Student: An arginine on an exposed strand marks this site, offering a binder both a charged side chain and backbone to hydrogen bond with. The target is monothiol glutaredoxin-S2 from Pentapetalae, with this sequence: MEKVMRLATEKGVVIFTKSSCCLCYAVNILFQEIGVFPVVHEIDKDPEGKEMEKAITKLGCNAPVPAVFIGGRLVGSTNEVMSLHLSGSLVPLLRPYRI

The starting nanobody is: QVQLVESGGGMVQPGGSLRLSCAASGFTFSTLNMSWVRRAPGKGPEWVSDIDYKTDDPYYADSVKGRFTISRDNAKNTLYLQMNSLKPEDTALYYCVKLEETEYRISESWGQGTQVTVSS

Backbone model:
């Protein structure tokens, strides 16, 4: 839990991923098209990856990846990000972090 | 529990004006952006406008820029959309949308929508 929250709050936009995750890549590309470059943490390459996955699930992301944090708060996984994008809420939420 | 109630829709001729209101309850109005989103017949959602909760800076879709004005009244917990120079293509169900914020999570709430119909 502590490692996930530390990593999630160090930068404005953070995505926890696994290296084989196609949806994780798609979410990252979407953010880049909006002008945001997330910090990506590959949990399957982290020695604490299993504990991090349990922590992400405890926070309410049952996918559990991609797990997307904006401003230190969990937005969710692919479905939640896409829902925000389709409603037009994603761009305003990301606006402070655009380059 | 967040509740959003839109009002102010109706029928109007091209060139006319309407003012939409969104009454909000169950949250602190000023913590995340609020927005107007519309759904035209046979189309998916289209973002119309939002207002930055910190700066009150407005943002608009190109299709409405110069004709619509978003504003808010924090004392009344109400979001407004002034729509001038209305066109038939503005015909849609207009929704107020709020991002909900808890200690660890962000989620999205929608109102029921208010119908705007622009036809002669």
């Amino acid at each position: 839990m502590e490692k996930v929250m530390r990593l999630a709050t160090e930068k404005g936009v953070v995505i926890f991923t696994k290296s084989s995750c196609c949806l994780c890549y798609a979410v990252n590309i979407l953010f880049q098209e909006i002008g945001v470059f997330p910090v990506v943490h590959e949990i399957d390459k982290d020695p604490e990856g299993k504990e991090m996955e349990k922590a992400i699930t405890k926070l309410g992301c049952n996918a559990p990846v991609p797990a997307v944090f904006i401003g230190g708060r969990l937005v969710g996984s692919t479905n939640e990000v896409m829902s925000l994008h389709l409603s037009g809420s994603l761009v305003p939420l990301l606006r402070p972090y655009r380059i | 529990q967040v509740q959003l109630v839109e009002s102010g829709g109706g029928m109007v001729q091209p060139g006319g004006s309407l003012r939409l209101s969104c009454a909000a309850s169950g949250f602190t109005f000023s913590t995340l952006n609020m927005s107007w989103v519309r759904r035209a017949p046979g189309k998916g959602p289209e973002w119309v406008s939002d207002i930055d909760y910190k700066t009150d800076d407005p943002y608009y879709a190109d299709s409405v820029k110069g004709r619509f004005t978003i504003s808010r009244d924090n004392a009344k917990n109400t979001l407004y959309l002034q729509m001038n120079s209305l066109k038939p293509e503005d015909t849609a169900l207009y929704y107020c949308v709020k991002l909900e914020e808890t200690e660890y999570r962000i989620s999205e709430s929608w109102g029921q929508g208010t119908q705007v119909t622009v036809s002669s």

How should I read the comparisons?

Tutor: Every structure and every effect on binding here is computed, with nothing measured. Each round compares one substitution in the binder with the parent, the best design so far. Numbering runs sequentially along each chain, without an antibody scheme.

Student: Weaker or stronger: the binder with glutamate 108 to leucine?

Tutor: Weaker, in the prediction. In CDR3, Glu108 lies against the target's Leu84 and hydrogen bonds to its Ser87 and Ser89. Leucine's side chain cannot make those bonds, which may be why the variant has no reliable bound position.

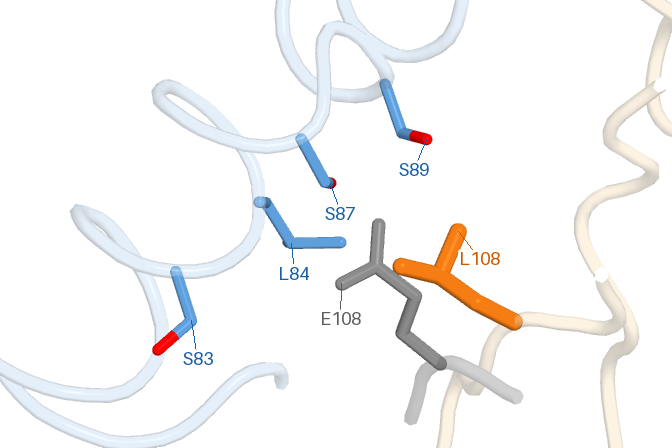
Glutamate 108 to leucine, with the old side chain gray, the new one orange, and target residues including Leu84, Ser87 and Ser89 blue. Dashes in these pictures mark polar contacts in a single prediction; the text counts only contacts that most of the models share.

Student: Does isoleucine 106 to threonine improve complementarity with the target?

Tutor: No, predicted binding worsens. Ile106 in CDR3 nestles among the target's Arg73, Val75 and Leu93, pairing its backbone with Leu74. The variant's placement is uncertain, but threonine is probably too small and polar for this largely greasy patch.

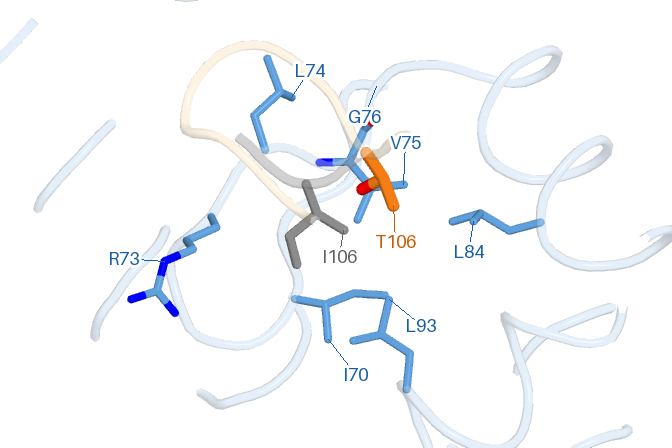
Isoleucine 106 to threonine, overlaid on the parent's pose near target Arg73, Val75 and Leu93.

Student: What happens to binding with glutamate 103 to glutamine?

Tutor: It is expected to stay put. Either residue at this CDR3 position only grazes the target's Arg73, so the charge seems to matter little. The parent stays.

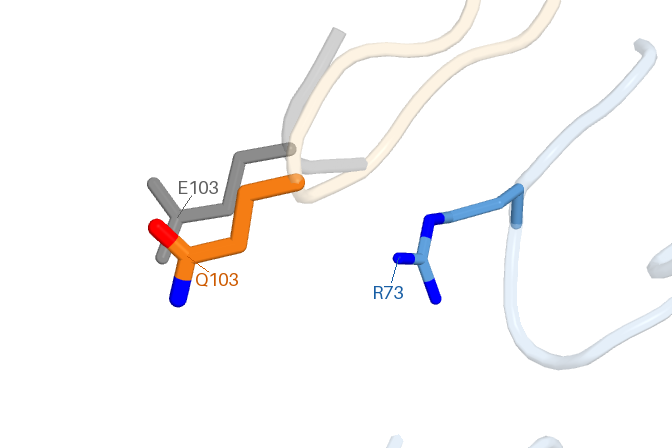
Glutamate 103 to glutamine, beside target Arg73.

Student: Can you help me understand how lysine 54 to arginine affects recognition?

Tutor: Predicted recognition improves. Lys54 in CDR2 has no lasting contact, while arginine just reaches the target's Pro96. Its longer, broader side chain may help, though so light a touch hardly explains the gain. Arg54 is carried forward.

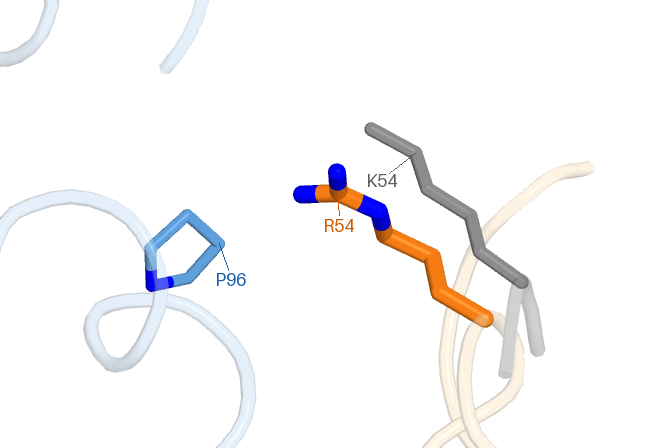
Lysine 54 to arginine, beside target Pro96.

Student: Explain whether leucine 32 to tyrosine gains or loses affinity against the parent.

Tutor: It loses a great deal of predicted affinity. Leu32 in CDR1 makes no consistent contact with the target, and the variant cannot be placed reliably, so contacts offer no explanation. The larger ring might disturb the loop's shape.

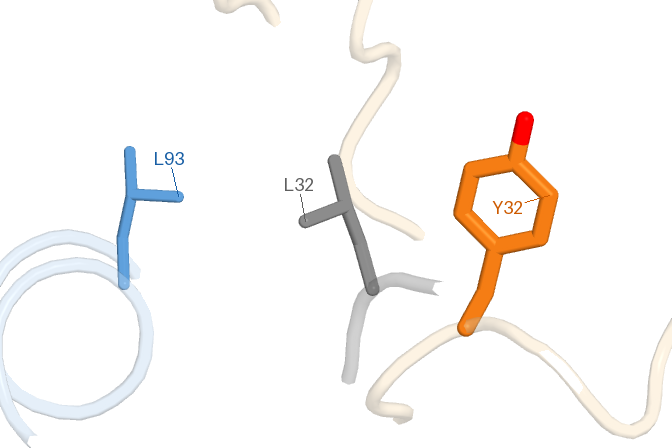
Leucine 32 to tyrosine, overlaid on the parent's pose near target Leu93.

Student: Weaker or stronger: glutamate 108 to leucine, now in the parent carrying Arg54?

Tutor: Much weaker, as modelled, and again without a dependable pose. Arg54 apparently cannot make up for removing the group that hydrogen bonds to the target's Ser87 and Ser89.

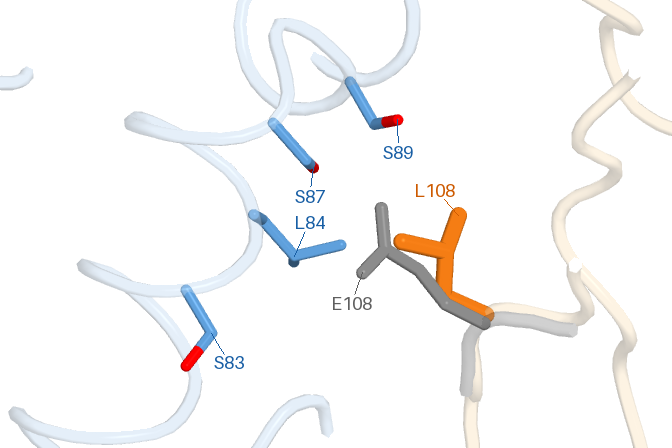
Glutamate 108 to leucine, near target Ser83, Leu84, Ser87 and Ser89.

Student: Does threonine 102 to aspartate improve the match at the interface?

Tutor: Yes, predicted binding improves. Both residues at this CDR3 position hydrogen bond through their backbone to the target's Arg73, so the contacts show no difference. A negative charge near that arginine plausibly adds attraction. Asp102 joins Arg54 in the parent.

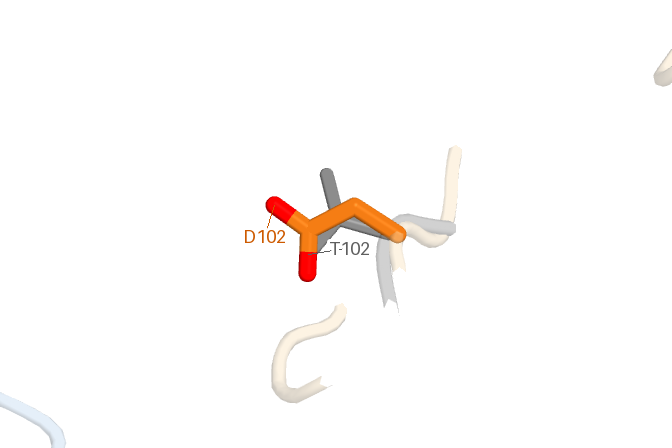
Threonine 102 to aspartate, in close-up.

Student: What happens to binding with aspartate 102 to leucine?

Tutor: It likely goes down, by the prediction. The backbone bond to target Arg73 disappears, and the binder's Ile106 loses touch with target Val75. Threonine and aspartate both support that bond, so a small polar residue may help hold the loop in position.

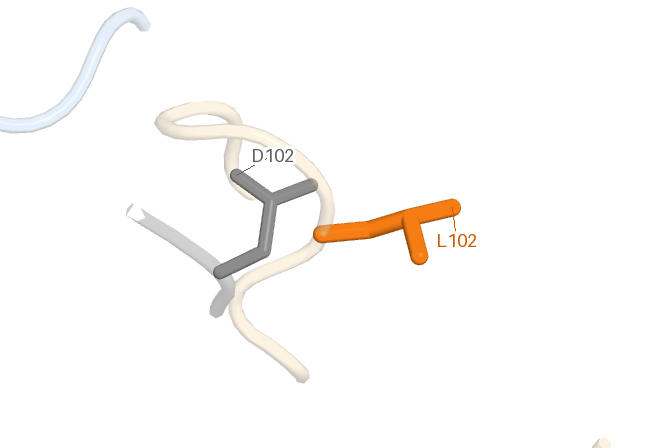
Aspartate 102 to leucine, in close-up.

Student: I wonder what tyrosine 104 to phenylalanine does to recognition.

Tutor: Modelled recognition looks essentially the same. This CDR3 ring still rests on the target's Leu59, and the backbone still pairs with its Leu74. Contact with target Met5 goes, but that contact and the hydroxyl both seem dispensable. The parent keeps tyrosine.

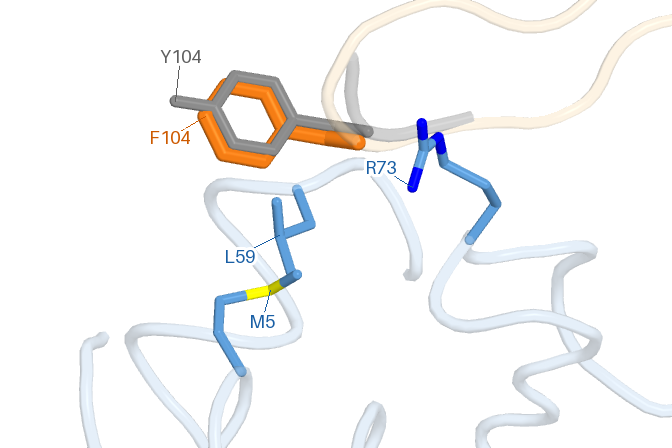
Tyrosine 104 to phenylalanine, near target Met5, Leu59 and Arg73.

Student: Does isoleucine 106 to leucine gain or lose affinity?

Tutor: It loses heavily in predicted affinity, and no convincing bound arrangement emerges. Leucine matches isoleucine in size and greasiness but branches one carbon farther from the backbone. That suggests the patch formed by target Arg73, Val75 and Leu93 selects for shape as well.

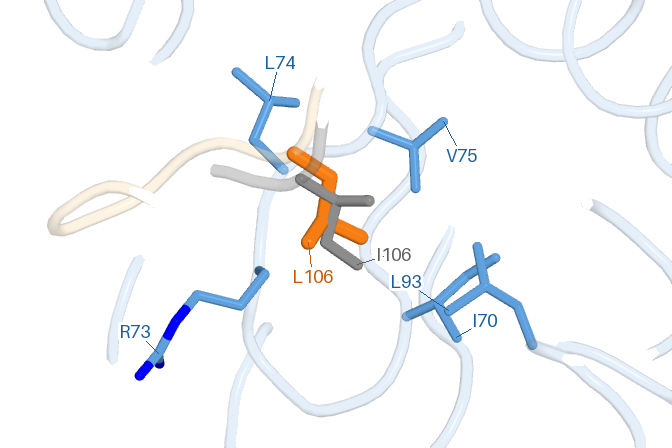
Isoleucine 106 to leucine, among target Ile70, Arg73, Val75 and Leu93.

Student: Weaker or stronger: the binder with arginine 105 to threonine?

Tutor: Neither, in the prediction. Both residues lean on the target's Leu74 from CDR3, so arginine's length and charge appear unnecessary here. The parent is unchanged.

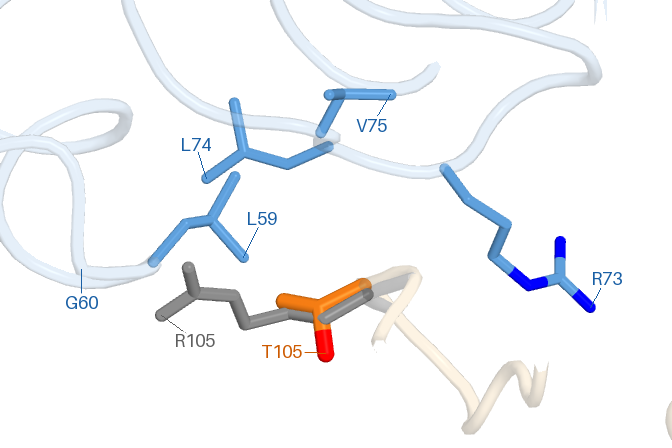
Arginine 105 to threonine, near target Leu59, Leu74 and Val75.

Student: Does glutamate 108 to aspartate improve complementarity?

Tutor: No, computed binding worsens sharply, and the pose becomes uncertain. Aspartate keeps the charge but is one carbon shorter, probably too short to lie along target Leu84 and reach Ser87 and Ser89. Taken with leucine, it suggests that both reach and hydrogen bonding matter.

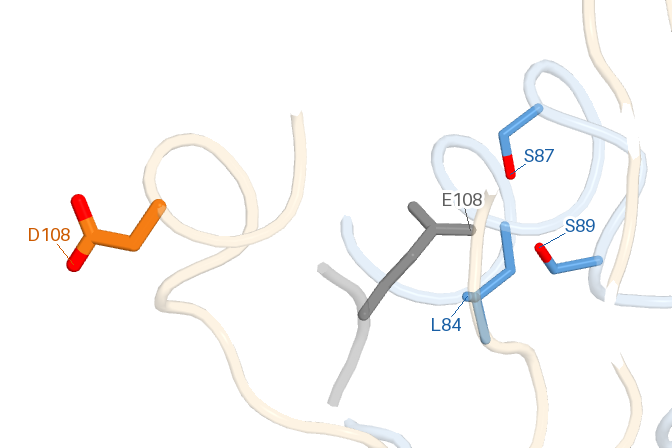
Glutamate 108 to aspartate, overlaid on the parent's pose near target Leu84, Ser87 and Ser89.

Student: What happens to binding in the aspartate 50 to glutamate variant?

Tutor: It is expected to go down. Asp50 in CDR2 sits against the target's Pro92 and forms a salt bridge with its Arg95. Glutamate keeps the proline contact but loses the bridge, presumably because the extra carbon misplaces the charge.

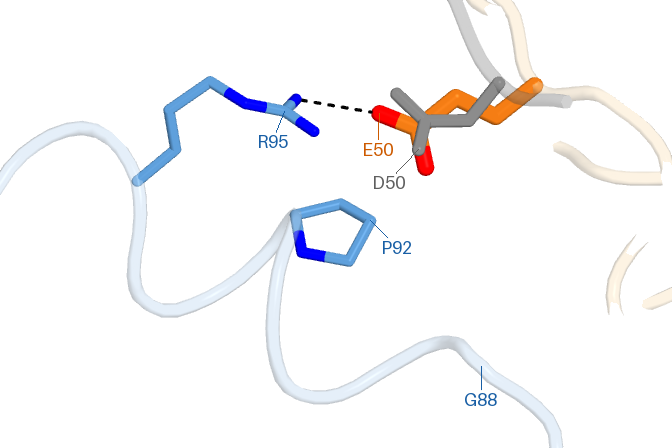
Aspartate 50 to glutamate, near target Gly88, Pro92 and Arg95.

Student: Help me understand the effect of isoleucine 106 to glutamate on recognition.

Tutor: Predicted recognition suffers badly, with no trustworthy pose. In the parent's arrangement, a charge would sit against the target's Val75 and Leu93. Stripping water from it there is probably costly, even with target Arg73 nearby.

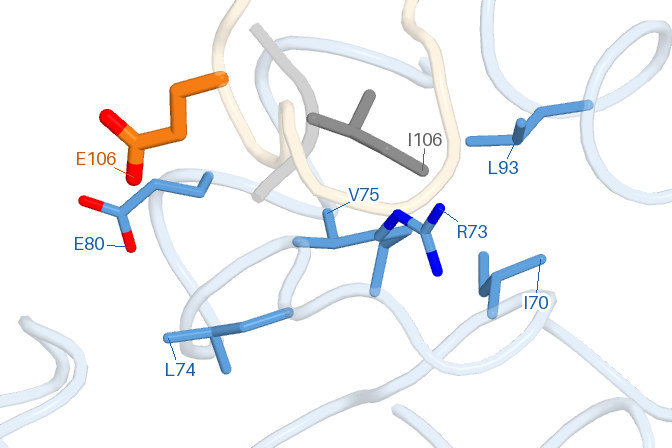
Isoleucine 106 to glutamate, overlaid on the parent's pose near target Arg73, Val75, Glu80 and Leu93.

Student: Explain whether asparagine 33 to leucine gains or loses affinity.

Tutor: It gains a great deal of predicted affinity. In the parent, Asn33 of CDR1 only brushes the target's Pro92, whereas leucine settles against both Pro92 and Leu93, a nonpolar side chain on a nonpolar helix surface.

CDR2 gains contacts too. The binder's Asp52 forms a salt bridge with target Arg95, and its Arg54 hydrogen bonds to the backbone of target Pro92 and Leu93. Leucine may therefore seat both loops better against the helix. Leu33 is carried forward.

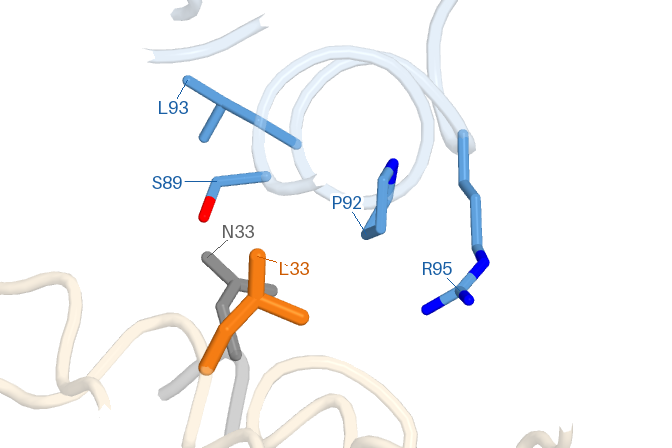
Asparagine 33 to leucine, near target Pro92, Leu93 and Arg95.

Student: Weaker or stronger: the binder with isoleucine 106 to glutamine?

Tutor: Far weaker, as computed. Glutamine keeps the contacts with target Arg73, Leu74 and Leu93, and even adds a hydrogen bond to the backbone of target Ile70. However, it leaves target Val75, and the binder's Leu99 comes away from target Ser89. The new bond seemingly cannot replace well-fitted nonpolar packing.

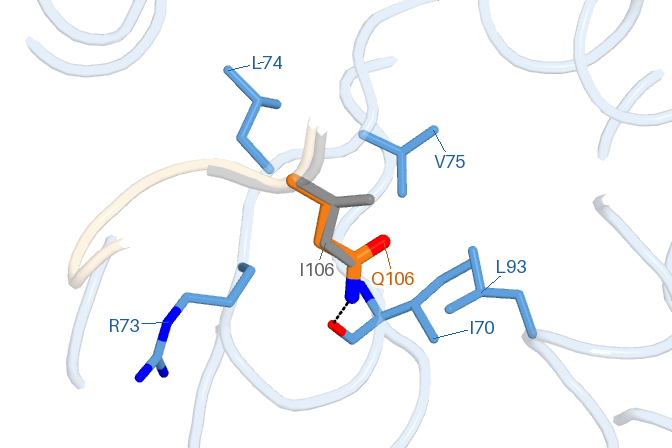
Isoleucine 106 to glutamine, among target Ile70, Arg73, Val75 and Leu93.

Student: Does tyrosine 104 to proline improve the fit to the target?

Tutor: No, predicted binding worsens greatly. Proline retains the contact with target Leu59 and the backbone pairing with Leu74, but the binder's Asp102 and Glu103 lose their backbone bonds to target Arg73. Glu103 gains a salt bridge to that arginine, while binder Leu99 parts from target Ser89. Since phenylalanine is tolerated, losing the aromatic ring or constraining the backbone probably reshapes the loop.

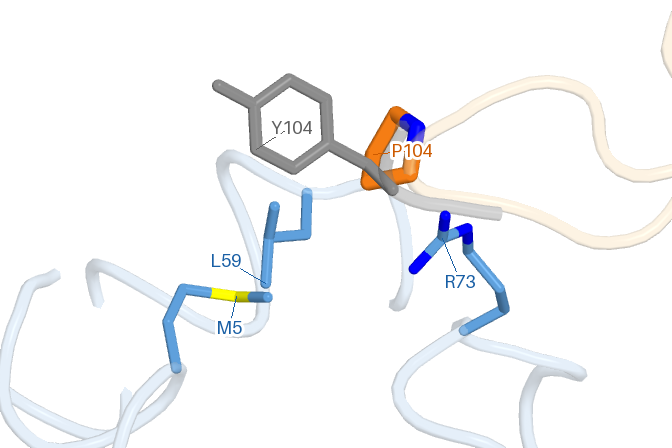
Tyrosine 104 to proline, near target Met5, Leu59 and Arg73.

Student: What happens to binding with aspartate 50 to asparagine?

Tutor: It is predicted to fall steeply, leaving no clear bound position. Asparagine is about the same size but neutral, so it cannot form the salt bridge with target Arg95. Alongside glutamate, this suggests a need for negative charge at just aspartate's distance.

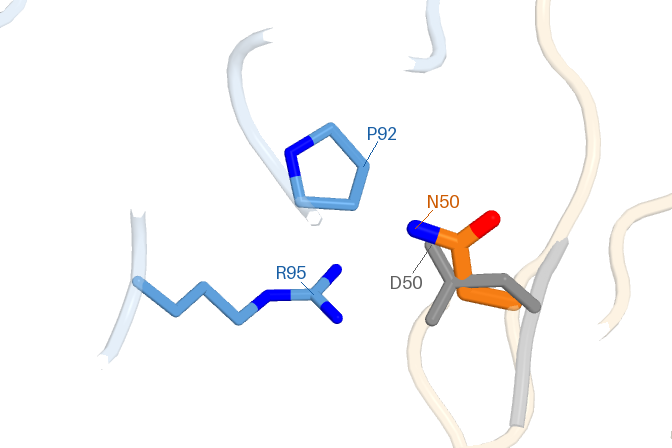
Aspartate 50 to asparagine, overlaid on the parent's pose near target Pro92 and Arg95.

Student: I wonder how leucine 99 to isoleucine affects recognition.

Tutor: It looks essentially the same in the prediction. This CDR3 residue keeps its contact with target Ser89 and loses that with Leu93, while the binder's Ile106 picks up target Ile70. Those changes may offset each other, and the parent keeps leucine.

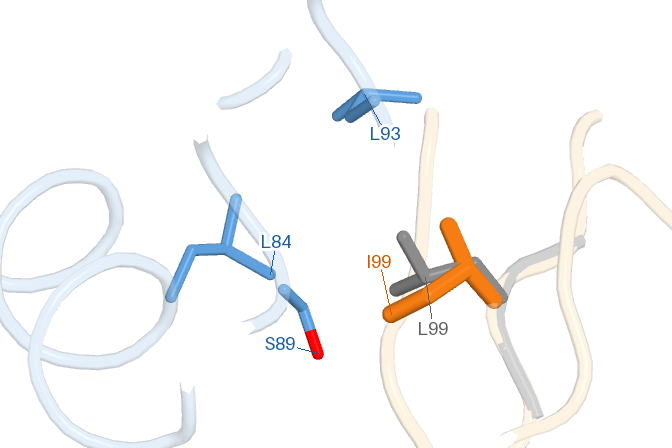
Leucine 99 to isoleucine, near target Leu84, Ser89 and Leu93.

Student: Which design ranks best overall?

Tutor: The one combining lysine 54 to arginine, threonine 102 to aspartate and asparagine 33 to leucine, which is predicted to bind far better than the start. Its sequence is: QVQLVESGGGMVQPGGSLRLSCAASGFTFSTLLMSWVRRAPGKGPEWVSDIDYRTDDPYYADSVKGRFTISRDNAKNTLYLQMNSLKPEDTALYYCVKLEEDEYRISESWGQGTQVTVSS

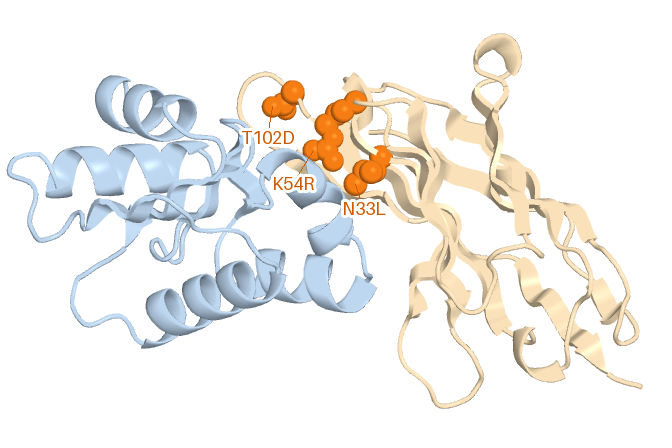
The final complex, with the target pale blue, the binder pale orange, and the binder's Leu33, Arg54 and Asp102 side chains as orange spheres.

Student: So what does this target want from a binder?

Tutor: Along the target strand from Arg73 to Val75, the predictions favor a CDR3 that pairs its backbone with the target's and places isoleucine at binder position 106. They prefer aspartate at 102 and an aromatic ring at 104. Beside the target's Ser87 and Ser89, they favor the full reach of glutamate at binder position 108.

On the target helix bearing Pro92, Leu93 and Arg95, they favor the binder's Leu33 for nonpolar packing, Asp50 for a salt bridge and Arg54 for hydrogen bonds to the backbone.

Binder positions 99, 103 and 105 look more forgiving, though each rests on a single substitution. The predictions argue against tyrosine at 32, leucine at 102, proline at 104, and polar residues or even leucine at 106. They also disfavor changing the length or removing the charge of the acids at 50 and 108.